The surface this nanobody covers is a stretch of beta sheet with exposed hydrophobic side chains, bordered by a short loop and a helix rich in charged residues. It belongs to a fungal-type protein kinase domain-containing protein from Peronosporaceae, and the sequence here may be a single domain of it.

Target: MESLQDIVVEGVTAFVEPPAKNYRYVIELKSSKMSIWIEDRTSKKQWFKGGMVKTDYVSSANAIADASERDYVKCFQDMLDCKLDDSNDVHRKLFPIQGGGVRLELGVAVRVLRATRLVTYTFDLDPVSVERLDILESKLRDQQEELEKLRGEVQDCGAPLLC

Starting nanobody: QVQLVETGGGLVQPGGSLRLSCTASGFTLEYSFMNWVRQAPGKGLEWLSLIFGNGNYISYADSVKGRFTISRDNAKNTLYLQMNSLQPDDTAVYFCARNYYPGPPGSIRRLDHWGQGTQVTVSS

Numbering is sequential along each chain, not by an antibody scheme. All the structures and binding effects described here are computed predictions, with no laboratory measurement behind them.

At the start, the binder's Y31 and F33 in CDR1 and F52 and Y57 in CDR2 gather around the target's F48 and V128, while CDR3 faces the target's acidic E131 and D134. Each mutant is made from the best design so far, the incumbent, and compared with it.

The first mutant is Y31R. The tyrosine lies against the target's P127, V128 and S129, sharing a backbone hydrogen bond with S129. Predicted affinity is essentially unchanged, and the incumbent stays. Arginine keeps that bond and the P127 contact, and adds a hydrogen bond to the target's G99 backbone, which may offset the lost packing.

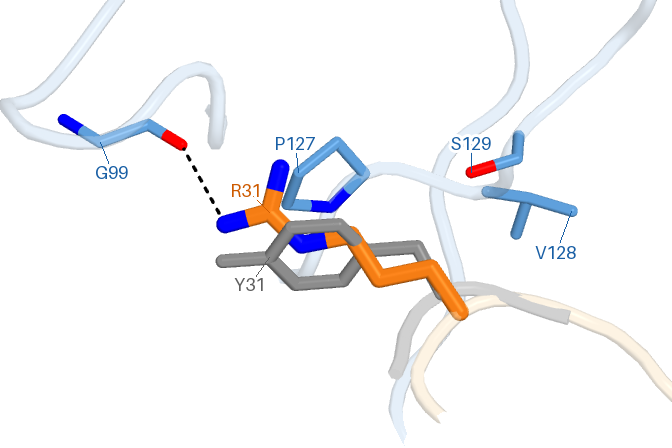
Y31R beside the target's G99, P127, V128 and S129, with the old side chain gray, the new one orange and target residues blue. In every panel, a dashed line is a polar contact in that particular model; the text goes by what most predictions agree on, which may be fewer bonds.

G55N puts a side chain on a CDR2 glycine that has no lasting contact with the target. The predicted effect is neutral, so glycine remains. The pose shifts, but the asparagine only grazes the target's K49 and D126, apparently too lightly to matter.

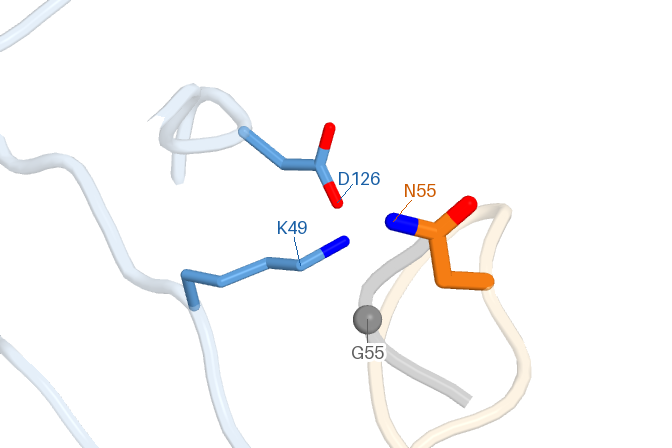
G55N with the target's K49 and D126.

L111F replaces a CDR3 leucine that also makes no consistent target contact. The modelled interaction gets stronger, and this mutant becomes the incumbent. Phenylalanine does not engage the target either, but the binder's P104 and P105 now meet the target's W37 and F48, respectively. The ring may act indirectly, by influencing how CDR3 sits.

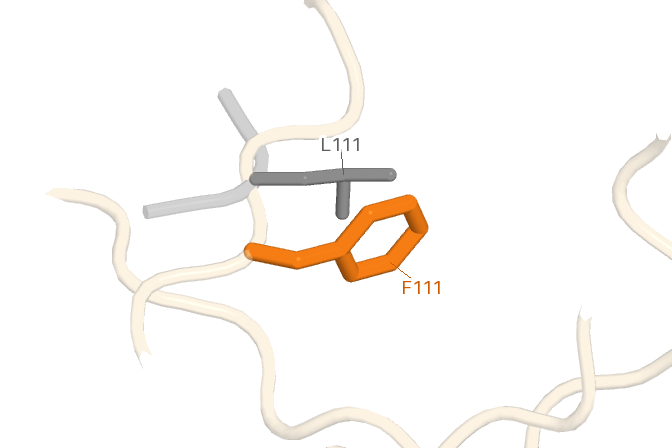
L111F, with no target residue close enough to draw.

F52L/P105S alters the CDR2 ring resting on the target's F48 and V128, along with a CDR3 proline touching the target's W37 and F48. It comes out far behind in the prediction and is dropped. The binder can no longer be placed reliably. Losing a flat aromatic face or loosening the loop could each be responsible.

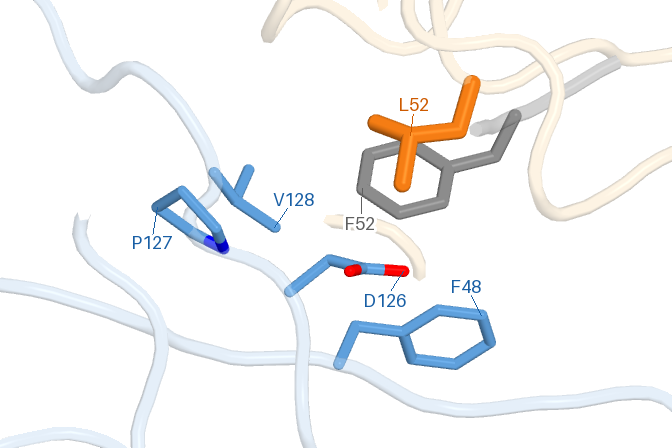
F52L with the target's F48, D126, P127 and V128.

G103R introduces a long, charged side chain at a CDR3 glycine that brushes the target's W37 and Q46. Predicted affinity is much lower, and glycine stays. No convincing binding arrangement emerges. There may be no room for arginine, or the loop may need backbone angles that glycine adopts most easily.

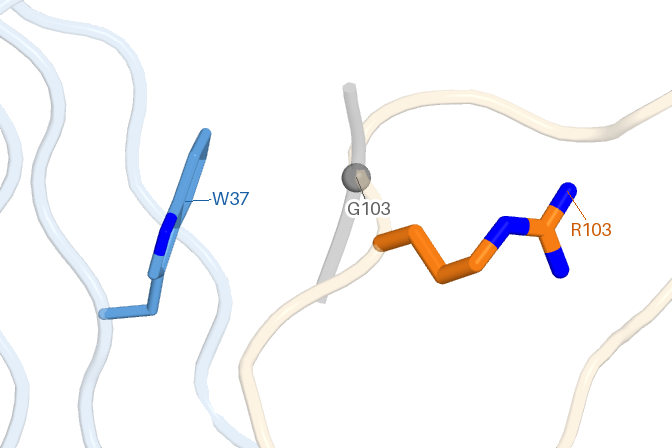
G103R next to the target's W37.

Y101F removes the hydroxyl from a CDR3 tyrosine that leans on the target's Q46. The mutant comes out level in the prediction and is not kept. Phenylalanine skims the target's Q46, V128, V130 and D134, suggesting that the hydroxyl adds little in this pose.

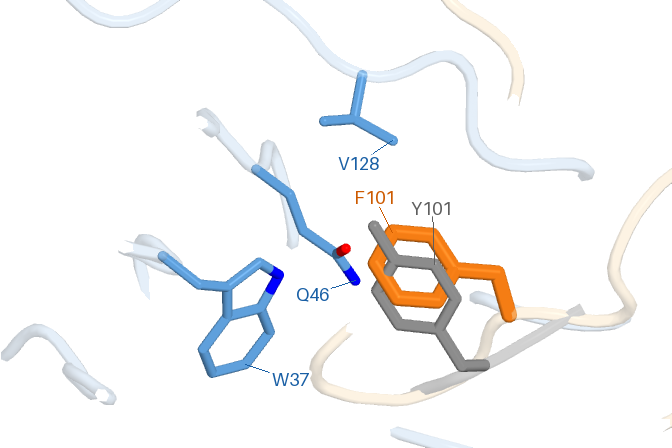
Y101F with the target's W37, Q46 and V128.

Y101R trades the same tyrosine, still against the target's Q46, for a positive charge. The modelled interaction is about as strong as before, leaving the incumbent in place. Arginine reaches the target's S138 but also approaches its R141, so the new contact and the repulsion may roughly cancel.

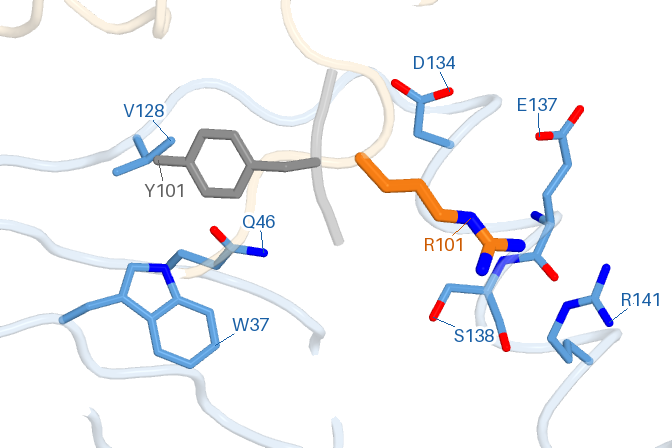
Y101R among target residues including Q46, S138 and R141.

D112Q neutralizes a CDR3 aspartate that sits near the target's D134, another negative charge. The predicted effect is positive, and the change joins L111F in the incumbent. Glutamine makes only glancing contact with D134, so relief of repulsion is the likely benefit. The pose also shifts: the binder's V2 meets the target's E131, and the binder's R98 hydrogen bonds to the target's S129. The CDR3 prolines leave the target's V26, W37 and F48, and the binder's Y101 now lies on V26 and W37.

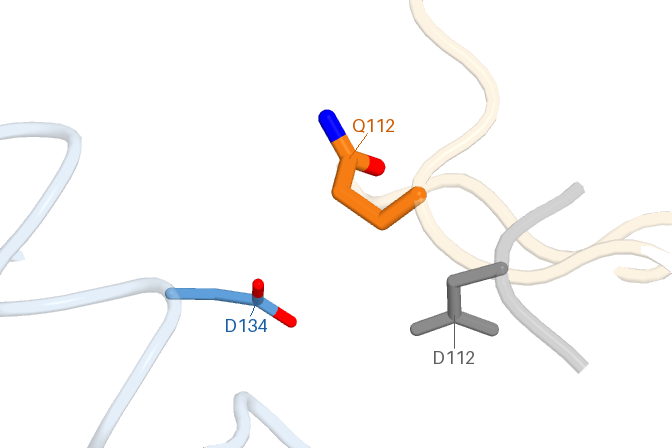
D112Q beside the target's D134.

Y57Q swaps the CDR2 tyrosine covering the target's F48 and G50 for a flexible, polar side chain. The modelled interaction gets much weaker, and tyrosine is retained. The mutant has no dependable pose, which suggests that the ring helps anchor the binder on this hydrophobic patch.

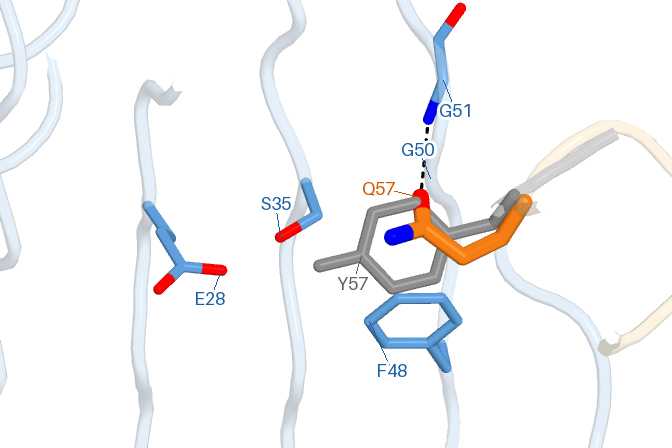
Y57Q with target residues including F48, G50 and G51.

Y101F returns on the current incumbent, where the tyrosine rests on the target's V26 and W37. This time predicted affinity is lower, and the change is discarded. In a shifted pose, phenylalanine leaves those partners and merely brushes the target's Q46, D134 and S138. The hydroxyl may help position the ring, though no specific bond explains how.

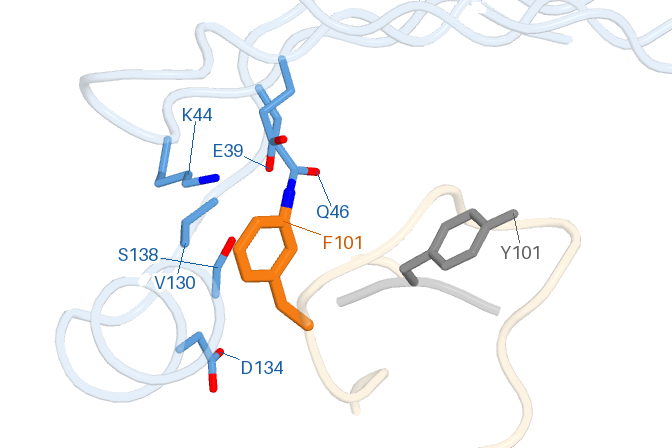
Y101F near the target's Q46, D134 and S138, with the old binder laid onto the new pose.

Y31N/Y101R replaces two tyrosines. The binder's Y31 touches the target's D126 and P127 and pairs backbones with its S129, while the binder's Y101 covers the target's V26 and W37. The predicted effect is strongly negative, so neither change is kept. No trustworthy pose remains, perhaps because packing is removed from two loops at once.

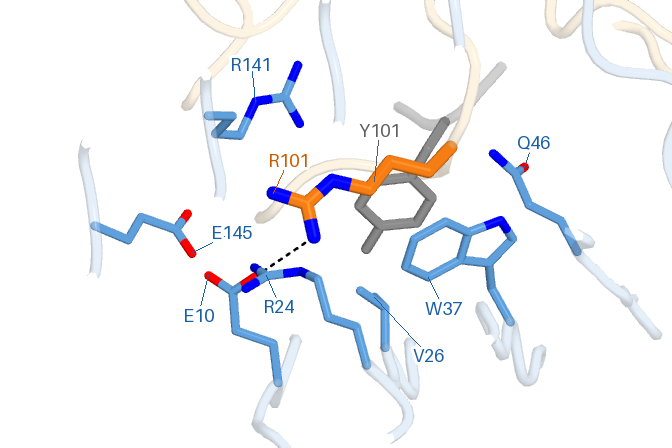
The Y101R half of Y31N/Y101R, with target residues including V26, W37 and R141.

Y101R alone replaces just the ring on the target's V26 and W37. It comes out behind the incumbent in the prediction. The pose moves, and arginine only skims the target's W37 and Q46. Tyrosine seems to matter here once it has a hydrophobic seat, which would explain why the same changes were tolerated earlier. The steeper fall of the double mutant suggests that Y31N adds a cost in that combination.

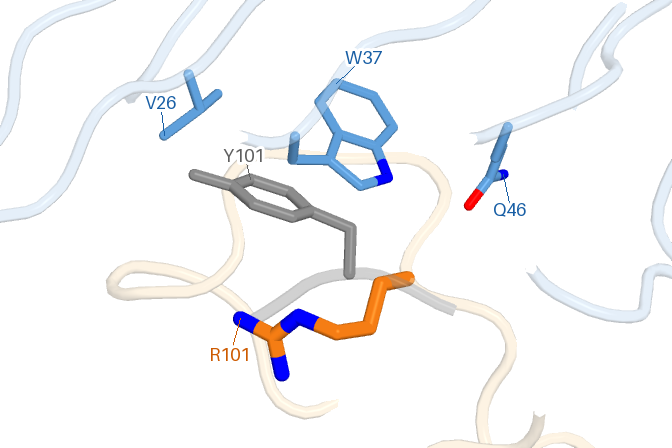
Y101R with the target's V26, W37 and Q46.

F52M/P105I keeps both positions hydrophobic, replacing the ring on the target's F48, D126 and V128 and the proline now on its V8. Predicted affinity is far lower, and the incumbent stands. The binder's placement again becomes uncertain. As with F52L/P105S, the two changes cannot be separated, but hydrophobicity alone appears insufficient for at least one position.

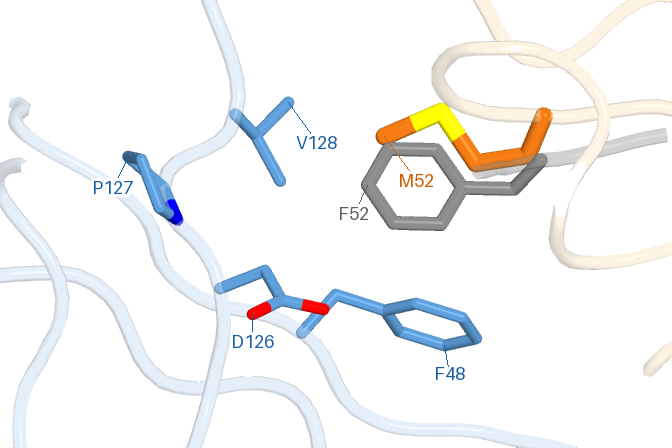
F52M with the target's F48, D126, P127 and V128.

Y31W enlarges the CDR1 residue that contacts the target's D126 and P127 and bonds to the backbone of its S129. The modelled interaction gets weaker, so tyrosine stays. Tryptophan preserves all of these contacts, leaving the loss unexplained.

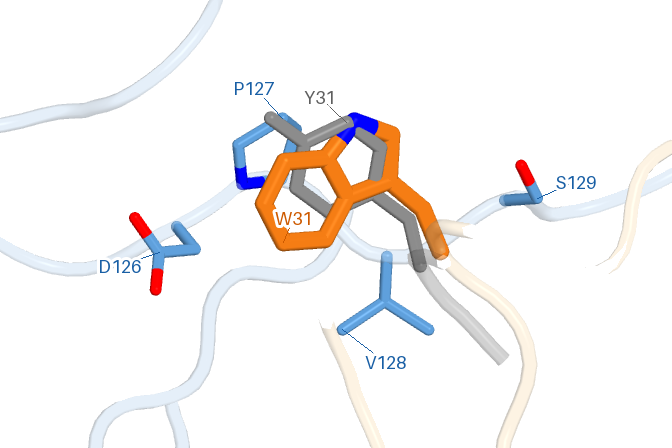
Y31W along the target's D126, P127, V128 and S129.

Y100F/P105A makes two changes in CDR3. The tyrosine sits against the target's S129, V130 and D134 and hydrogen bonds to D134 and the E131 backbone, while the proline touches the target's V8. The pair falls far behind in the prediction and is set aside. Phenylalanine still meets V130 and D134 but loses the hydrogen bonds, and alanine has no stable partner. Either an unpaired target carboxylate or the missing proline could contribute.

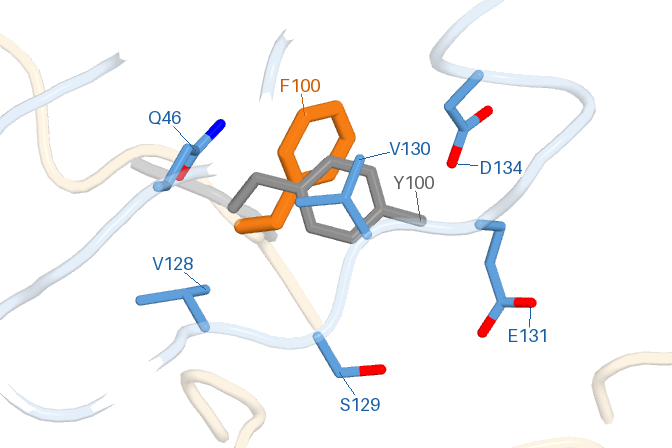
Y100F with target residues including S129, V130, E131 and D134.

R98N/Y100S shortens that same tyrosine, along with a CDR3 arginine that hydrogen bonds to the target's S129 and forms a salt bridge with its E131. Predicted affinity is higher, and both changes enter the incumbent. Asparagine makes no persistent contact, while serine keeps a hydrogen bond to the target's D134. As the pose shifts, the binder's N54 gains a hydrogen bond to the target's D126, and the binder's Y31 gains another to S129. Smaller side chains may let CDR1 and CDR2 settle better, though neither change can be credited alone.

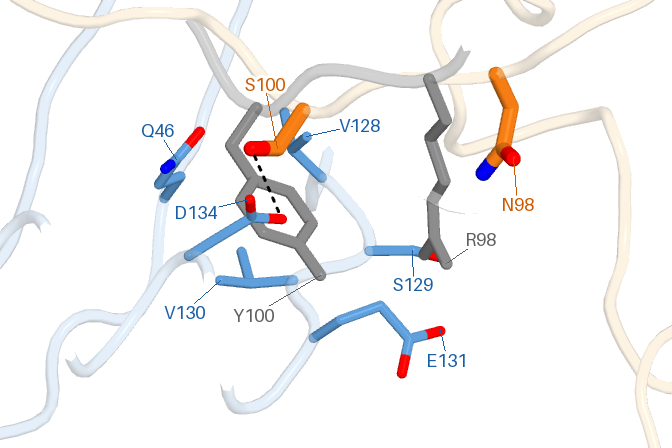
R98N/Y100S with target residues including S129, E131 and D134.

The best design overall carries R98N/Y100S/L111F/D112Q. Its predicted affinity is much higher than the starting nanobody's, and its interface is modelled with confidence.

Final nanobody: QVQLVETGGGLVQPGGSLRLSCTASGFTLEYSFMNWVRQAPGKGLEWLSLIFGNGNYISYADSVKGRFTISRDNAKNTLYLQMNSLQPDDTAVYFCANNSYPGPPGSIRRFQHWGQGTQVTVSS

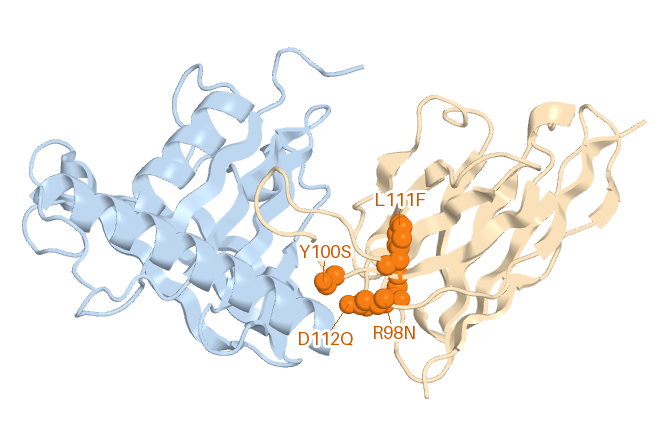
The whole final complex, with the target pale blue, the binder pale orange and side chains that differ from the start as orange spheres.

Against this target, the predictions favor aromatic rings over the sheet. The binder's F33, F52 and Y57 surround the target's F48, with the first two also on V128, and the binder's Y101 covers the target's V26, W37 and F48. Binder position 31 pairs backbones with the target's S129 and suits tyrosine, although arginine is tolerated in the starting design. Within CDR3, the predictions favor glycine at 103 and phenylalanine at 111. Keeping P105 is prudent, though it is only ever changed alongside another residue.

Facing the target's acidic E131 and D134, the predictions favor neutral hydrogen-bonding groups: serine at binder position 100 together with asparagine at 98, and glutamine at 112. The binder's unchanged H113 bonds to E131, and its R110 forms a salt bridge with the target's E137. The things to avoid are a negative charge near D134, arginine at binder position 103, tryptophan at 31, and the loss of rings already seated on the sheet.